# Variants of a minibinder against an IrrE N-terminal-like domain-containing protein

The target was an IrrE N-terminal-like domain-containing protein from Nocardiaceae.

Target sequence: MAKSSKWHPWRYIRDHHPHLRVHFVDPAEGSAGHVTRRGIEIDKTCNQAERRSTLTHELTHYERGPVPDHPYFGPREERVVERLTARQLIELDHLVDALLWTRGRVNDDTAEELWVDLEVLETRIQHLTPRERDYVEREITRRQP

Starting binder sequence: MITVAEILRKYFREIGDDRYVLVADEPERAALRVLRQLRKITLATELTPESTRQYNAIMAALDRRFGQ

Predicted complex (target, then binder):
Amino acid sequence: MAKSSKWHPWRYIRDHHPHLRVHFVDPAEGSAGHVTRRGIEIDKTCNQAERRSTLTHELTHYERGPVPDHPYFGPREERVVERLTARQLIELDHLVDALLWTRGRVNDDTAEELWVDLEVLETRIQHLTPRERDYVEREITRRQP
Amino acid sequence: MITVAEILRKYFREIGDDRYVLVADEPERAALRVLRQLRKITLATELTPESTRQYNAIMAALDRRFGQ
């Protein structure tokens, strides 16, 4: 009956960070989310998938200890957070399932199946470890007709 | 929680007129730790005028050390 559960950042915050508040706000300066004194702020125009991805991204910053804007350290931290967020949003077996459904294509349809945008999917794939890549390839081969 | 003044004393040496330099065996790791601590403080509370001055001095020191 119950399937393996998708990552639920809302449930996670309730369980592990009960004092962390999430607010939906007007968009600011081309960013969908921010960690602020009030908690996490998310662009109110985000759809459900975008809310999940954005909240996961800001939660990742929050748990690591957010860094102030800095021309050198800011971009470094953002790249780490993007990689970790993609890993959290896309569990390895779900990636296999989506690739099987799309016959190995990495495109918008694959990303939609995983409830992420294409950039997140590409990030996940780019940072597969050798062990993970081997697993994905073996599972696709095993499960293809 | 560590204060901005404590961060200054722990990681920096004054070189005159509210100017500081980062002093650490591993400067990039220390700078990142300082930045995270500063963000934690500013997320928790508003800075006083003195803490704002100290915050700005720290950021200037880091910009001089690591800025382009």
């Amino acid at each position: 009956m119950a399937k393996s559960s998708k990552w639920h950042p809302w449930r996670y915050i309730r369980d592990h960070h009960p004092h962390l508040r999430v607010h939906f706000v007007d968009p600011a300066e081309g960013s969908a989310g921010h960690v602020t004194r009030r908690g996490i702020e998310i662009d109110k125009t985000c759809n459900q998938a975008e809310r999940r991805s954005t909240l996961t991204h800001e939660l990742t910053h929050y748990e690591r200890g957010p860094v102030p804007d800095h021309p050198y350290f800011g971009p470094r931290e953002e790249r780490v957070v993007e990689r970790l967020t993609a890993r959290q949003l896309i569990e390895l077996d779900h990636l296999v399932d989506a690739l099987l459904w799309t016959r190995g294509r990495v495109n918008d349809d694959t990303a939609e199946e995983l409830w992420v945008d294409l950039e997140v999917l590409e990030t996940r794939i780019q940072h597969l470890t050798p062990r993970e890549r081997d697993y994905v390839e073996r599972e696709i081969t095993r499960r293809q007709p | 929680m560590i204060t901005v003044a404590e961060i200054l004393r722990k990681y920096f040496r004054e070189i005159g007129d509210d100017r500081y330099v980062l002093v650490a065996d591993e400067p990039e790791r220390a700078a990142l730790r300082v930045l995270r601590q500063l963000r934690k403080i500013t997320l928790a509370t508003e800075l006083t005028p003195e803490s704002t001055r100290q915050y700005n001095a720290i950021m200037a020191a880091l910009d001089r050390r690591f800025g382009q």

All structures and binding effects described here were computed, and none was measured.

## Trial 1: D63R

The mutation D63R, in helix 3 of the binder, greatly increased predicted affinity over the starting design. The aspartate had formed a hydrogen bond with target H70. The arginine instead bonded to the backbone of target D69 and lay against P71 in the same loop. Elsewhere, the backbone of binder L62 gained a hydrogen bond to target H70, and binder L32 met target F73.

A long, positive side chain probably suited this loop because it could reach the backbone and removed a negative charge near the acidic D69. This variant became the reference, the design on which further mutations were made and judged.

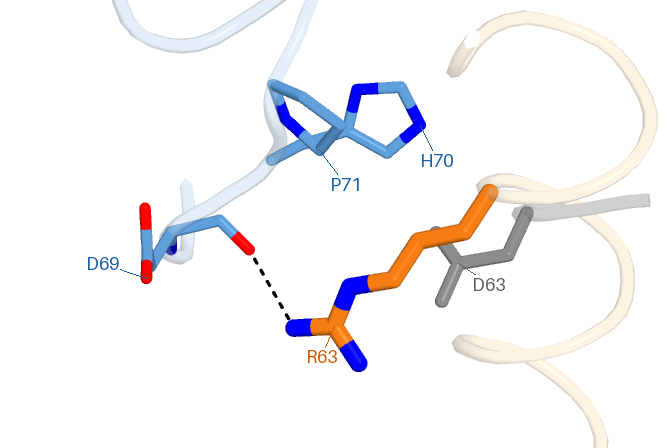
D63R with target D69, H70 and P71, showing the old side chain in gray, the new one in orange and target residues in blue. Here and below, any dashes link polar atoms that lie close in one sampled model; only those that persist from model to model count as bonds in the text.

## Trial 2: A44L

Predicted affinity was lower with A44L in helix 2. The alanine had only grazed target R37, and the leucine found no lasting partner, while binder E46 lost its packing against R37. The extra bulk may have disturbed its neighbors without burying any target surface in return.

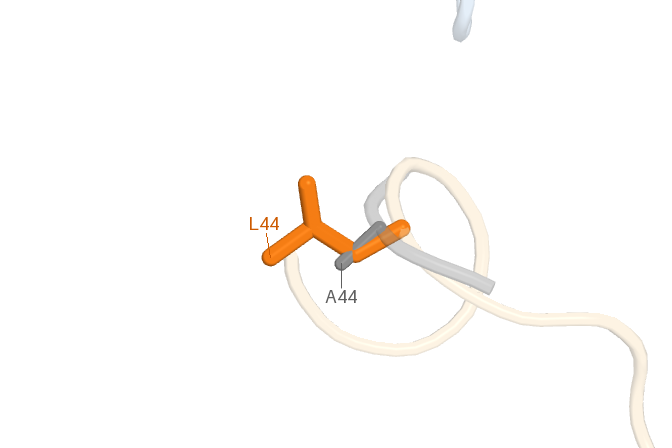
A44L, with no target residue near enough to be shown.

## Trial 3: L35F

The calculation strongly disfavored L35F in helix 2. The leucine had nestled among target V67, P68, H70 and F73. With phenylalanine, the binder could not be placed reliably on the target, so there were no new contacts to interpret. A rigid aromatic ring was plausibly too large for this mostly nonpolar hollow.

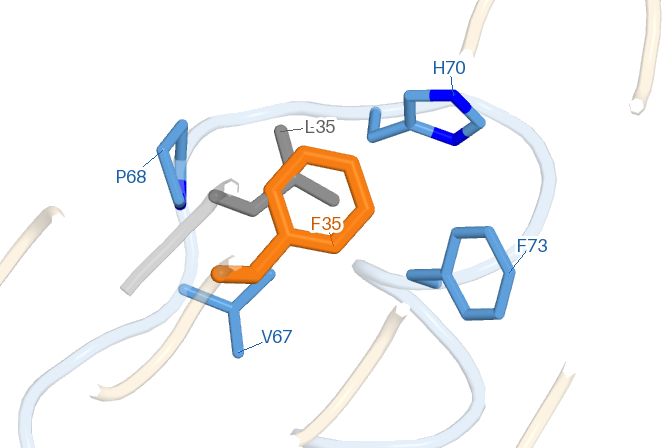
L35F with target V67, P68, H70 and F73.

## Trial 4: L35M

At the same position, L35M was predicted to destabilize the complex substantially. Methionine kept the leucine's contacts with target V67, P68, H70 and F73. Binder M59 gained packing against target P68, while binder E46 lost its packing against target R37.

These changes did not account for so large an effect. A flexible, unbranched chain may have filled the hollow less snugly than leucine did.

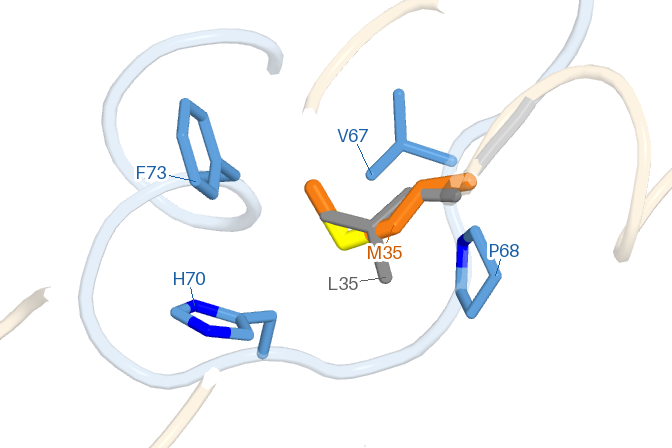
L35M beside target V67, P68, H70 and F73.

## Trial 5: L32S

Predicted affinity decreased sharply with L32S in helix 2. Serine still touched target F73, but a small polar group probably covered the ring less well than leucine had. Binder R39 gained contact with target V67, whereas binder R36 and E46 lost their packing against target G65 and R37, respectively.

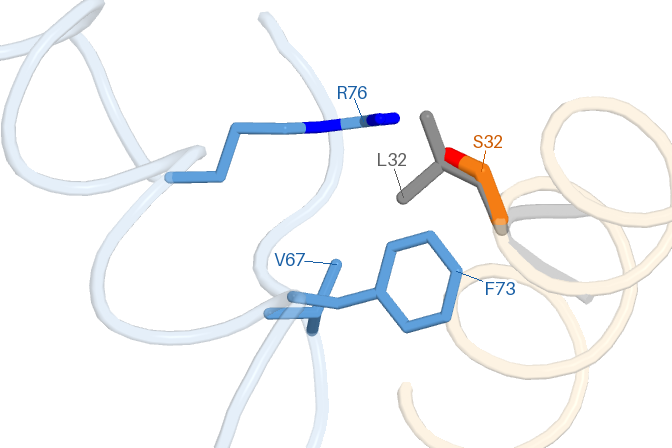
L32S with target V67, F73 and R76.

## Trial 6: T42L

The helix 2 mutation T42L was disfavored by the calculation. Threonine and leucine both made only marginal contact with target R37, so the larger nonpolar group added no useful packing. The cost may have been indirect, since binder R36 no longer rested against target G65, nor binder E46 against target R37.

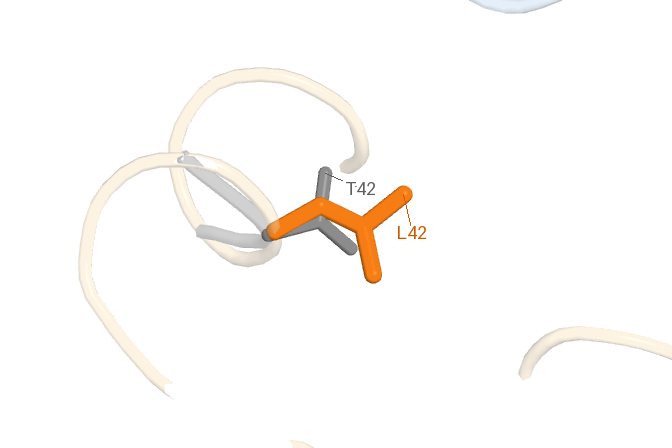
T42L, with no target residue within drawing range.

## Trial 7: L43M

With L43M, also in helix 2, predicted affinity was much lower. Leucine had spanned target V35, T36 and P66, but methionine retained only V35. A new contact between binder E28 and target F73 did not compensate. The forked end of leucine seemed better shaped to touch two separate stretches of the target at once.

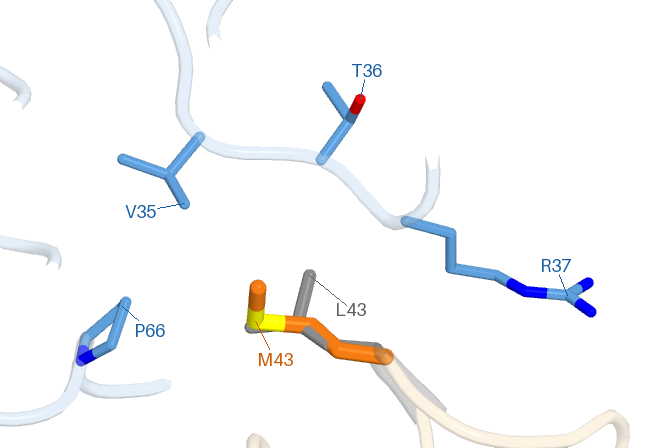
L43M with target V35, T36, R37 and P66.

## Trial 8: E28I

E28I in helix 2 caused a large decrease in predicted affinity. The glutamate had formed a salt bridge with target R76 and had both packed against and hydrogen-bonded to target Y72. Isoleucine exchanged all of this for contact with target F73. Although this target helix displayed aromatic rings, its tyrosine hydroxyl and arginine apparently called for a polar, acidic partner.

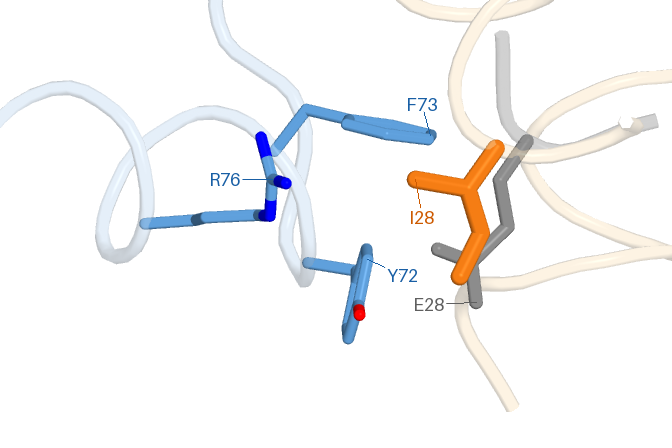
E28I with target Y72, F73 and R76.

## Trial 9: G67P

G67P, in the binder's C-terminal loop, was predicted to stabilize the complex. Like glycine, proline only brushed target P71, although binder E28 gained packing against target F73. Direct contacts at position 67 therefore offered no explanation.

Proline restricts the backbone, and it may have steadied the neighboring binder F66, which lay against target Y72 and F73. The reference became D63R + G67P.

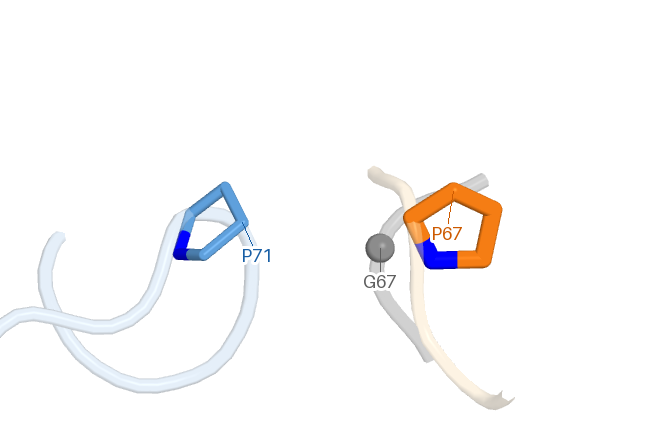
G67P near target P71.

## Trial 10: T48S

Predicted affinity was essentially unchanged by T48S, in the loop after helix 2. Neither side chain had a persistent contact with the target, so the threonine's methyl group appeared to matter little. The reference kept T48.

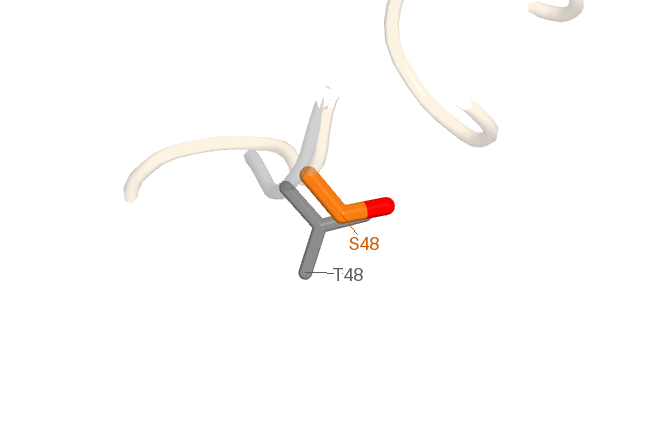
T48S, with no target residue close enough to appear.

## Trial 11: L43V

L43V was strongly disfavored by the calculation. The leucine's packing against target V35, T36 and P66 disappeared, leaving valine with a glancing contact to target R37. Valine is shorter and less suited to a helix, and it probably could not reach across the gap. Together with L43M, this suggested that nonpolar character alone was insufficient here.

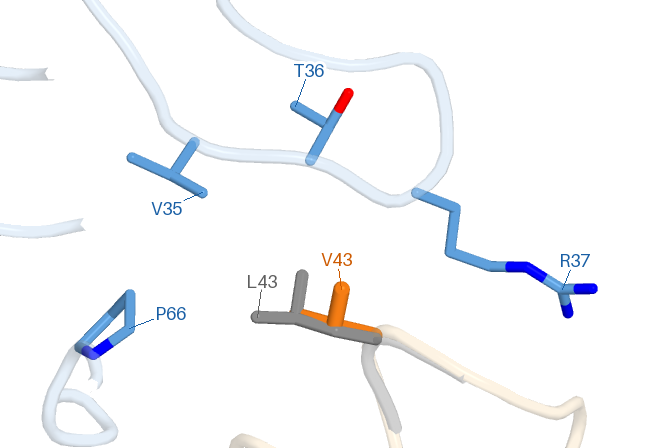
L43V beside target V35, T36, R37 and P66.

## Trial 12: T42E

Predicted affinity increased with T42E. In the current reference, the backbone of binder T42 formed a hydrogen bond with target R37, and glutamate preserved it. Binder M59 also gained packing against target H70.

No salt bridge appeared, but a negative charge near R37 may have supplied a longer-range attraction that neither threonine nor the leucine of trial 6 could offer. The reference became T42E + D63R + G67P.

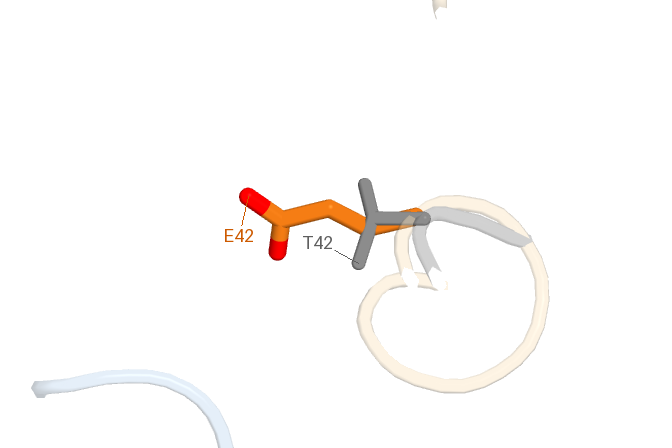
T42E, with no target residue near enough to be drawn.

## Trial 13: T45V

T45V, in the loop just after helix 2, left predicted affinity about the same. The threonine's backbone had hydrogen-bonded to target R37, whereas the similarly sized valine only skimmed that residue. The bond seemed to contribute little, perhaps because water could replace it. The mutation was not carried forward.

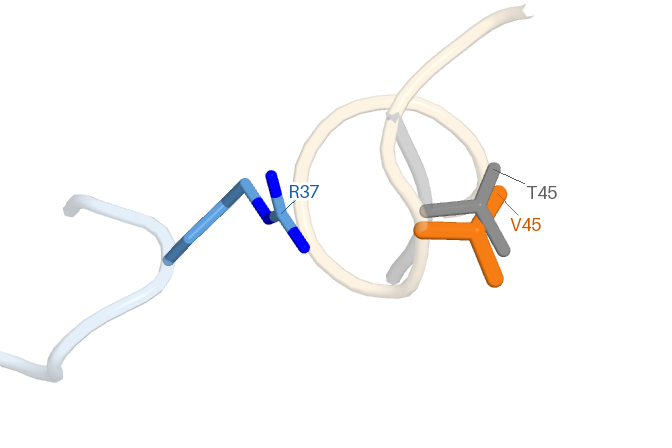
T45V near target R37.

## Trial 14: L35T

L35T was predicted to destabilize the complex severely. Threonine kept contact with target P68 but gave up V67, H70 and F73. The adjacent binder R36 also lost its hydrogen bond to the backbone of target R64 and its packing against target G65. A small polar residue probably left the hollow underfilled and loosened the interface beside it.

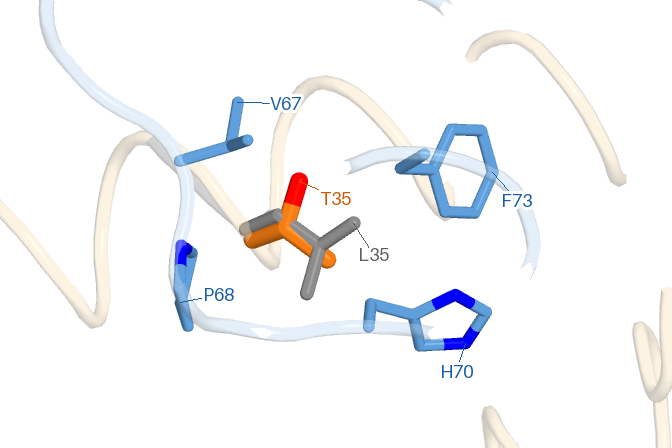
L35T with target V67, P68, H70 and F73.

## Trial 15: L35F

When L35F was repeated on the reference that now included T42E and G67P, predicted affinity was again far lower. Leucine's fit among target V67, P68, H70 and F73 gave way to a complex with no dependable arrangement. The intervening mutations had apparently made no room for the ring.

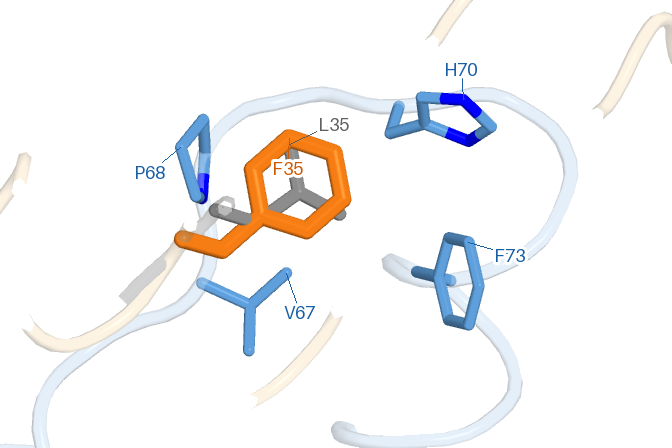
L35F shown among target V67, P68, H70 and F73.

## Trial 16: L32Y

The calculation heavily disfavored L32Y. Tyrosine retained the contact with target F73 and added both packing and a hydrogen bond to target E77, while binder R36 lost contact with target G65.

The contacts alone did not explain the outcome. One possibility was that the ring crowded binder R36, the salt-bridge partner of E77. As serine had also fared poorly, a medium-sized nonpolar side chain seemed the better fit.

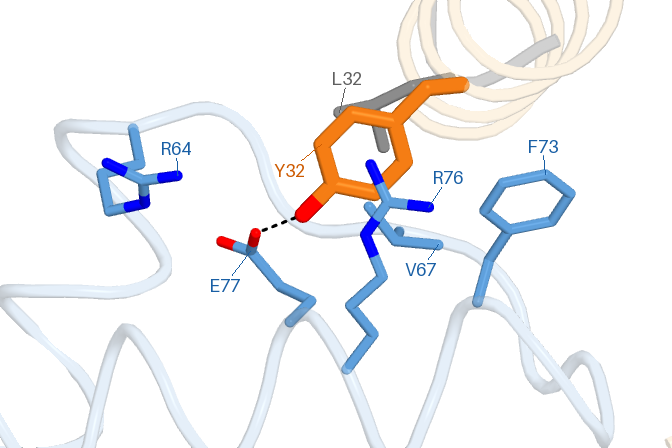
L32Y with target R64, V67, F73, R76 and E77.

## Trial 17: E46Q

The loop mutation E46Q made no appreciable difference to predicted affinity. Binder E46 had formed a salt bridge with target R37 in the starting design, but in the reference it hardly reached that residue, and neither did glutamine. This probably explained why the charge was dispensable. Binder R36 gained packing against target V67 without evident benefit, and the reference kept E46.

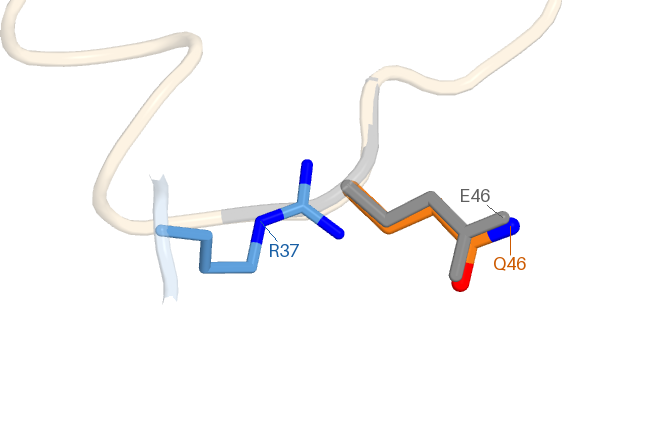
E46Q near target R37.

## The final design

The best design was T42E + D63R + G67P. Its predicted affinity was far higher than that of the starting binder, and its interface was modelled with confidence.

Final binder sequence: MITVAEILRKYFREIGDDRYVLVADEPERAALRVLRQLRKIELATELTPESTRQYNAIMAALRRRFPQ

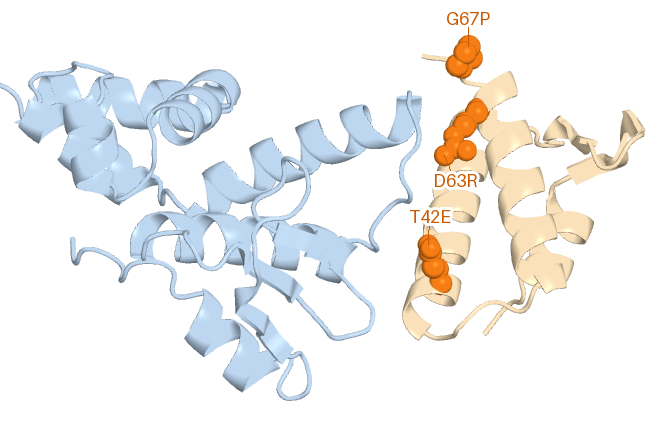
The final complex, with the target in pale blue, the binder in pale orange and the side chains of E42, R63 and P67 as orange spheres.

## What this target wants from a binder

The predictions favored leucines along binder helix 2: L32 against target F73, L35 among target V67, P68, H70 and F73, and L43 against target V35 and T36. Beside them, binder position 28 favored glutamate, paired with target Y72 and R76. Binder A31, R36, R39, M59, L62 and F66 also contributed contacts, but their preferences were not tested.

Around this core, the calculation favored arginine at binder position 63 for the target loop from D69 to P71, glutamate at position 42 near target R37, and proline at position 67. Binder loop positions 45, 46 and 48 tolerated conservative changes.

The predictions argued against replacing E28 with a nonpolar residue and against adding nonpolar bulk at binder positions 42 or 44. They were most consistent about the three leucines, where every replacement tried, whether smaller, more flexible or aromatic, greatly lowered predicted affinity.